Scientist: The target is a FadR/GntR family transcriptional regulator from Mycobacteriales: MALQPVIRRSVPEAVFDQIATDVLSGELPAGSALPSERRLAEVFGVSRPAVREALKRLSAASLVEVRHGGVTTVRDFRRHAGLDLLPQLVFRDGELDAGG

The starting design is a 63-residue minibinder: SNKKRDKLIKALEELREEIKKIAKAIKKTKDEKEKKKLIKKLKKIAEIFKIVKKLLKRMAQQQ

A model of the two together, with the target as the first chain:
């Protein structure tokens, strides 16, 4: 019998994936507050440090932000990602600014 | 589940189109300050695009 390592996502990565899926699918809308780290740990059945690491990664990806008072809220990834930029870029590149 | 997957697919296509548009704008932009802003936005959008792709891949593996 040969032992092999179990290849699985880390716990923080699994938490990251679940929250990111809900943010990016719109299940958690922009501006909504996430539950506390303690409550998330209870709901997911994981340690608080694992939740904290997942939230850190979500913040680094600009999917959430920690606001005043420690509450983590969902960012508007469409606005942050610039999905509505193209009309502004055309105007800034001068087609209309050229006196038009 | 299928609803979330479909919404992620839609987000992926929107991000792909935005990446193309920003890359085109970078080629046209003469102002170095504005060009740097566009590159920063492109890097962030590309990061989010990669996250959506990863999530979709993992959803397919769980089925």

Where do they meet?

Colleague: Two binder helices lie across the target's helical stretch from Glu13 to Ser25, also reaching its Ala61 and the region around Arg78. The site mixes nonpolar side chains, such as Phe16 and Leu24, with charged ones. All structures and binding changes here are computed, not measured.

Scientist: The first step substitutes Lys44Glu/Glu47Val in the binder's second helix. Lys44 grazes target Ser62, and Glu47 rests against target Ala61. What happens?

Colleague: Predicted affinity rises, and this becomes the working design. The pose shifts, with Glu44 brushing target Ser62 and His80, and Val47 against Ala61. Valine may suit that small nonpolar neighbor better than a charge does, but either substitution could be responsible.

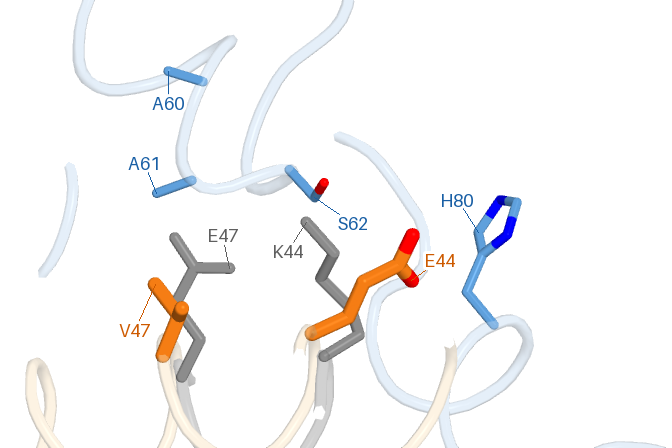
Lys44Glu/Glu47Val near target Ala61, Ser62 and His80, with old side chains gray, new ones orange and target residues blue. Each close-up shows one of several predicted models, with close polar atoms joined by dashes; only those that persist from model to model count as bonds in the text.

Scientist: What about Arg58Lys, in the same helix? Arg58 forms salt bridges with target Glu13 and Asp17, close to the target's positive Arg9.

Colleague: Predicted affinity holds steady, so Arg58 stays. Lysine keeps both bridges in a shifted pose, suggesting that either positive side chain serves here.

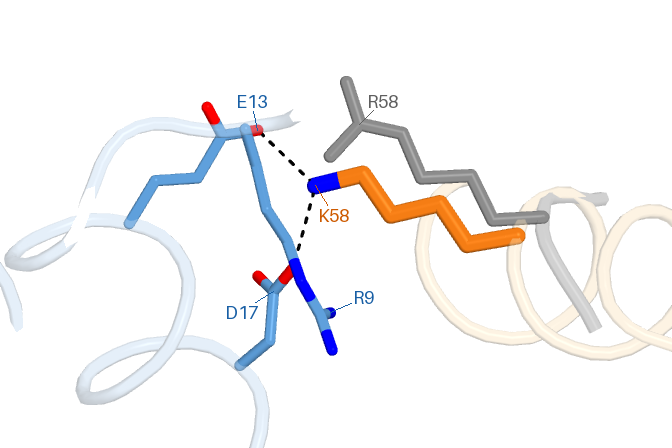
Arg58Lys beside target Arg9, Glu13 and Asp17, with the old binder overlaid on the new pose.

Scientist: In the first helix, Glu18 only skims target Ala81 and Gly82. How does Glu18Gln fare?

Colleague: It is an equivalent predicted binder and is not adopted. Glutamine makes the same faint contacts, so the charge seems unimportant in this pose.

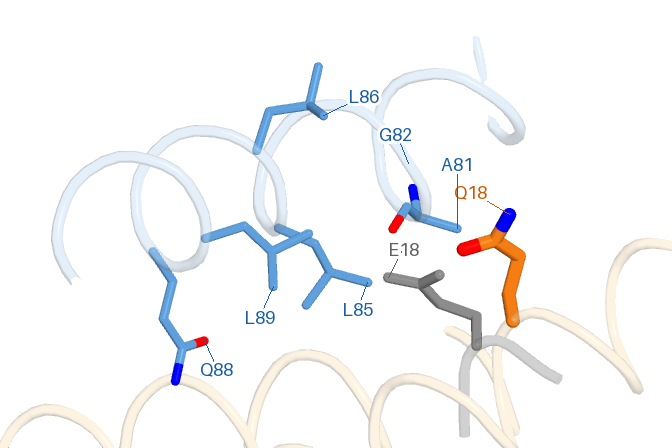
Glu18Gln near target Ala81 and Gly82.

Scientist: Next is Glu17Val/Ile45Met/Leu55His. Binder Glu17 has no consistent partner. In the second helix, Ile45 lies against target Ala81, and Leu55 against target Asp17, Ala20 and Thr21.

Colleague: This is a far poorer predicted binder and is discarded. No reliable pose emerges, so there are no new contacts to read. Polar histidine may fit badly in leucine's place, though the three substitutions cannot be separated.

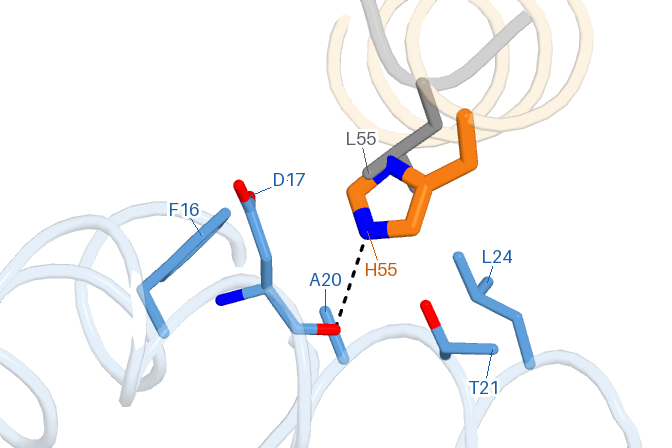
Leu55His with target Asp17, Ala20 and Thr21.

Scientist: And Lys21Glu/Lys41His/Lys54Arg? Binder Lys21 grazes target Gln88, Lys41 grazes target His80, and Lys54 bridges to target Asp17.

Colleague: The result is a better predicted binder and the new working design. The pose moves, and His41 settles against target Arg78 and His80. Glu21 has no regular partner, while Arg54 merely brushes target Phe16 and Asp17. The histidine ring's packing could explain the gain, but no variant isolates it.

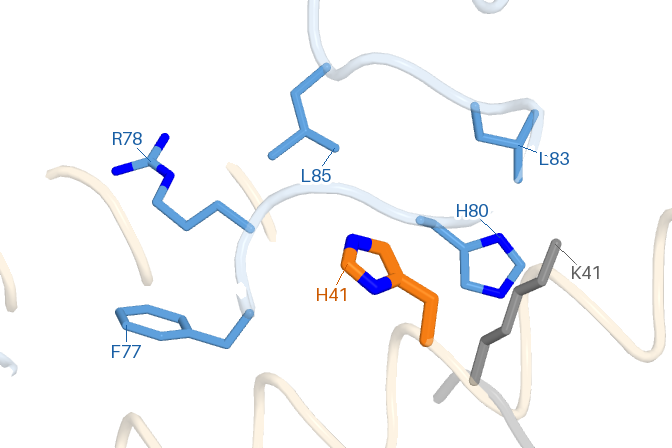
Lys41His near target Phe77, Arg78 and His80.

Scientist: Binder Glu18 now forms a salt bridge with target Arg78. What does Glu18Leu do?

Colleague: Predicted affinity goes up, and Leu18 is carried forward. Leucine hardly touches Arg78, but binder Leu15 now packs against target Phe77, and His41 hydrogen-bonds to that residue's backbone. The benefit seems indirect: a closer fit around Phe77 may outweigh the lost bridge.

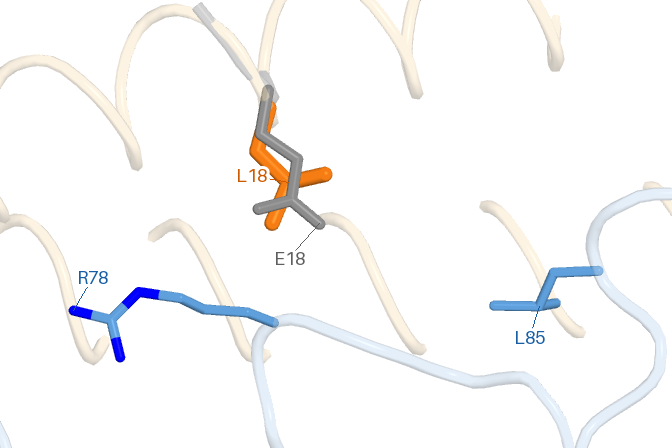
Glu18Leu near target Arg78 and Leu85.

Scientist: Then comes Leu15Tyr/Arg58Lys. Leu15 has that Phe77 contact, and Arg58 still pairs with target Glu13 and Asp17.

Colleague: Predicted affinity falls, so neither is kept. Lys58 retains the bridges and Tyr15 reaches target Leu24 as well as Phe77, but the pose shifts and His41 loses its hydrogen bond and its packing with target His80. Tyrosine's bulk is the likelier cause, although Lys58 was tolerated only in an earlier design.

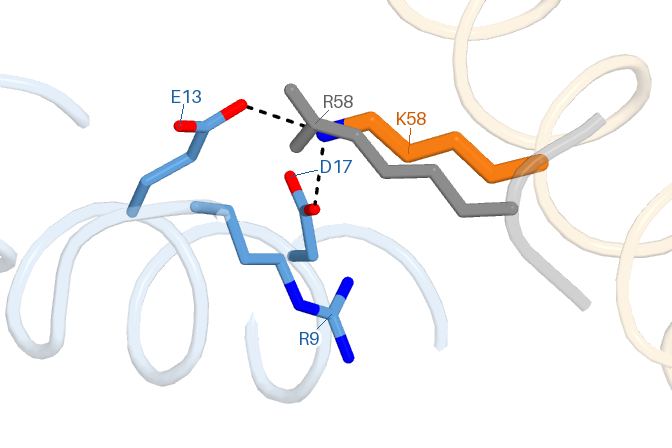
Arg58Lys with target Arg9, Glu13 and Asp17.

Scientist: How about Glu44Lys/Arg58Ile? Binder Glu44 now lies against target Ser62 and bridges to target Arg75, while Arg58 holds its two acidic partners.

Colleague: That makes a poorer predicted binder, which is set aside. Lys44 only grazes Ser62, and Ile58 skims target Arg9 and Asp17. Both positions lose their salt bridges, a plausible cause, and binder His41 and Ile45 lose contacts with target Phe77 as the pose changes.

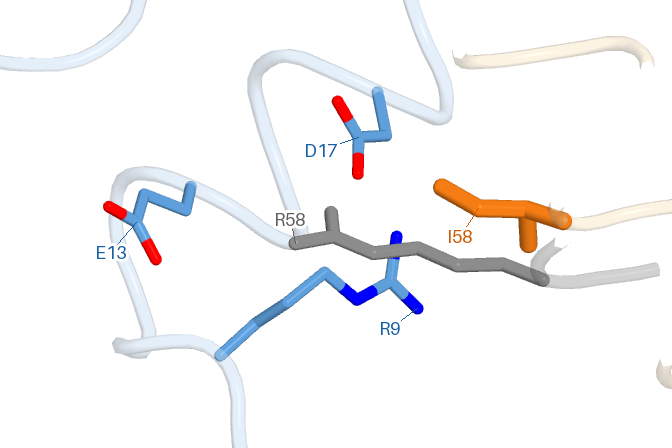
Arg58Ile beside target Arg9, Glu13 and Asp17.

Scientist: Early in the first helix, Lys4 bridges to target Asp22, and Leu8 sits against target Leu24 and Ser25. What follows from Lys4Tyr/Leu8Tyr?

Colleague: Predicted affinity falls sharply, and the pair is dropped. Both tyrosines lie against target Thr21, with Tyr8 hydrogen-bonding to it and Tyr4 also meeting Ser25. The Asp22 bridge and Leu8's packing are gone, perhaps because two large rings push the helix out of position.

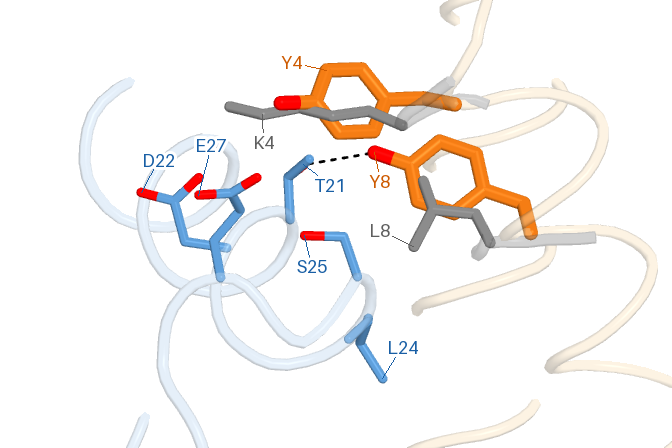
Lys4Tyr/Leu8Tyr near target Thr21, Asp22, Leu24 and Ser25.

Scientist: Ile51, in the second helix, packs against target Phe16. What about Ile51Ser?

Colleague: Alone, it yields a much poorer predicted binder, so Ile51 remains. Serine scarcely reaches Phe16 or target Ala61, and His41's hydrogen bond disappears. A small polar side chain probably leaves the aromatic ring poorly covered.

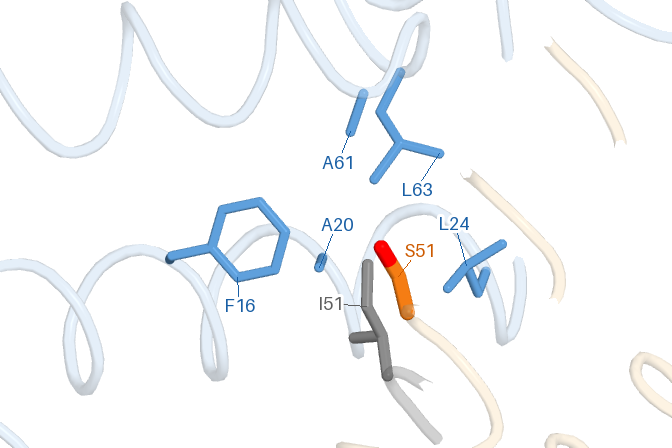
Ile51Ser among target Phe16, Ala20, Leu24, Ala61 and Leu63.

Scientist: Lys37, further back along that helix, has no lasting target contact. And Lys37Leu?

Colleague: Predicted affinity is essentially unchanged, as is the working design. Leu37 brushes target Leu85, which binder Glu34 now also contacts. The position seems too peripheral to matter much.

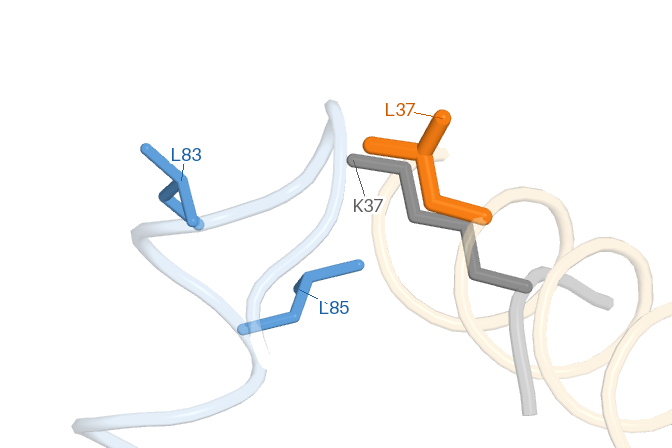
Lys37Leu near target Leu83 and Leu85.

Scientist: The next step is Leu18Phe/Leu55Ala. Leu18 grazes target Arg78, and Leu55 rests on target Asp17 and Ala20.

Colleague: Predicted affinity falls a long way, and both leucines stay. Phe18 packs against target Arg78, Ala81 and Gly82, but Ala55 only skims target Thr21. The pose shifts, and His41 and Ile45 lose their Phe77 contacts. Alanine may leave a gap, phenylalanine may displace the binder, or both.

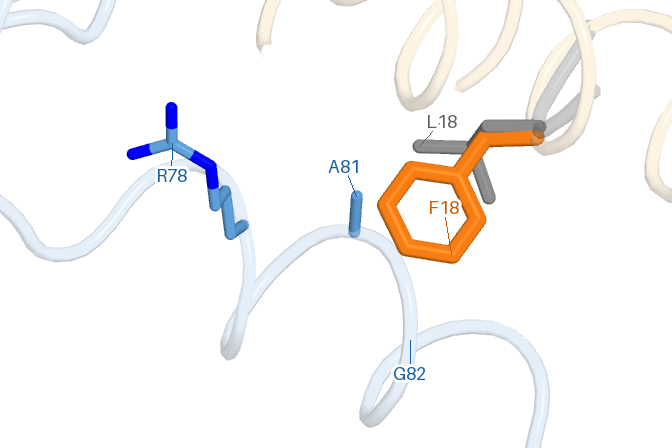
Leu18Phe near target Arg78, Ala81 and Gly82, with the old binder overlaid on the new pose.

Scientist: What does Lys4His do, given Lys4's bridge to target Asp22?

Colleague: It gives a comparable predicted binder and is not taken up. His4 packs against target Thr21 instead. The bridge appears replaceable, hinting that its loss alone does not explain the result with the two tyrosines.

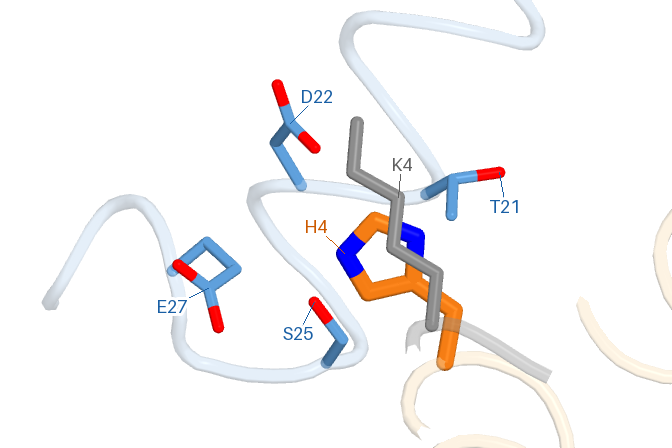
Lys4His near target Thr21 and Asp22.

Scientist: Consider Leu8Met/Leu38Met/Glu44Asn. Leu8 contacts target Leu24 and Ser25, Leu38 has no regular partner, and Glu44 contacts target Ser62 and Arg75.

Colleague: Predicted affinity falls, and all three are left behind. Met8 keeps leucine's contacts and adds target Thr21, while Met38 brushes target His80 and Leu85. His41's hydrogen bond moves from the target's Phe77 backbone to Arg78's. Neutral Asn44 loses the Arg75 bridge, a possible cause, though not an isolated one.

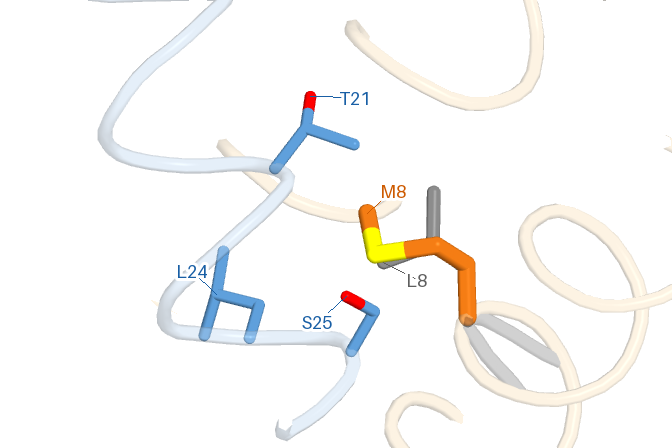
Leu8Met beside target Thr21, Leu24 and Ser25, with the old binder overlaid on the new pose.

Scientist: And Glu44Gln/Ile48Gln/Arg58Gln? Glu44 and Arg58 hold their salt bridges, and between them Ile48 packs against target Leu63 and Phe77.

Colleague: This is a poorer predicted binder, so the working design stands. The glutamines hydrogen-bond to target Ser62, the Ala61 backbone and Asp17, respectively. Gln48 still meets Leu63, but it, His41 and Ile45 lose their Phe77 contacts. Those hydrogen bonds apparently cannot replace the salt bridges and nonpolar packing.

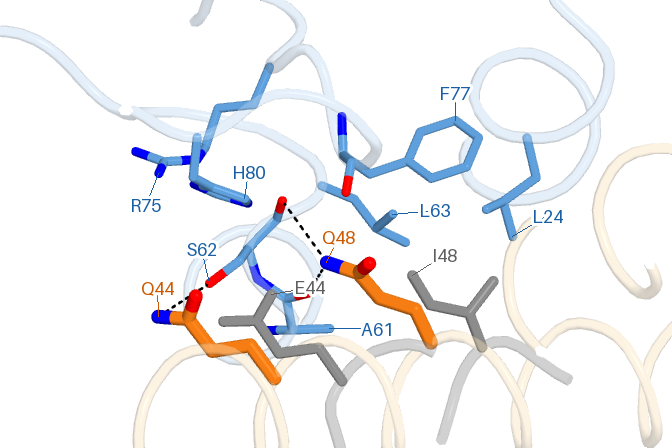
Ile48Gln and Glu44Gln near target Ala61, Ser62, Leu63, Arg75 and Phe77.

Scientist: What about Glu14Asp/Leu55Phe? Glu14, in the first helix, bridges to target Arg78, and Leu55 lies against target Asp17 and Ala20.

Colleague: Predicted affinity falls, and neither is retained. Asp14 keeps the bridge, and Phe55 adds target Thr21 and Leu24 to its contacts, so the contacts do not explain the loss. The shifted pose might reflect a bulky ring or a shorter acid.

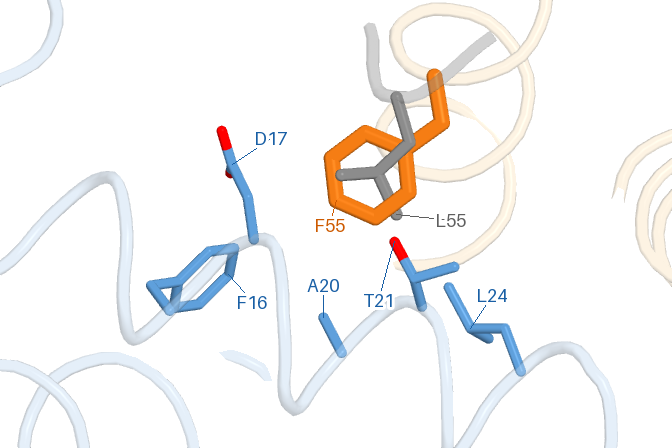
Leu55Phe with target Asp17, Ala20, Thr21 and Leu24.

Scientist: Which design comes out best overall?

Colleague: The one carrying Glu18Leu/Lys21Glu/Lys41His/Lys44Glu/Glu47Val/Lys54Arg. It is a far better predicted binder than the start, with a confidently modelled interface: SNKKRDKLIKALEELRELIKEIAKAIKKTKDEKEKKKLIKHLKEIAVIFKIVKRLLKRMAQQQ

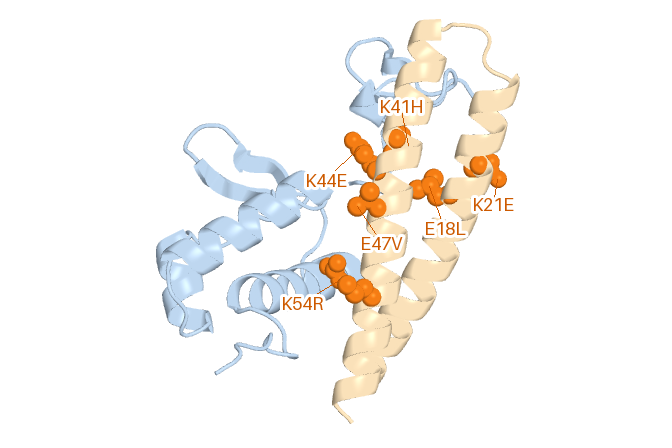
The final complex, with the target pale blue, the binder pale orange and side chains that differ from the start as orange spheres.

Scientist: So what does this target want from a binder?

Colleague: The predictions favor an aliphatic core. Binder Ile51 covers target Phe16, the clearest single requirement. Binder Leu15, Ile45 and Ile48 gather around target Phe77, Leu8 and Val52 meet target Leu24, Val47 meets target Ala61, and Leu55 meets target Ala20. At binder position 18, leucine is favored over glutamate, and His41's hydrogen bond to the Phe77 backbone is lost in many of the poorer predicted binders.

Around that core, they favor complementary charges: glutamate at binder position 44 for target Arg75, and arginine or probably lysine at 58 for target Glu13 and Asp17. Binder positions 4 and 37 look more forgiving.

They disfavor small or polar replacements in the core, aromatic rings in place of its leucines, and removing the charges at 44 and 58, although most of that evidence comes from combined substitutions.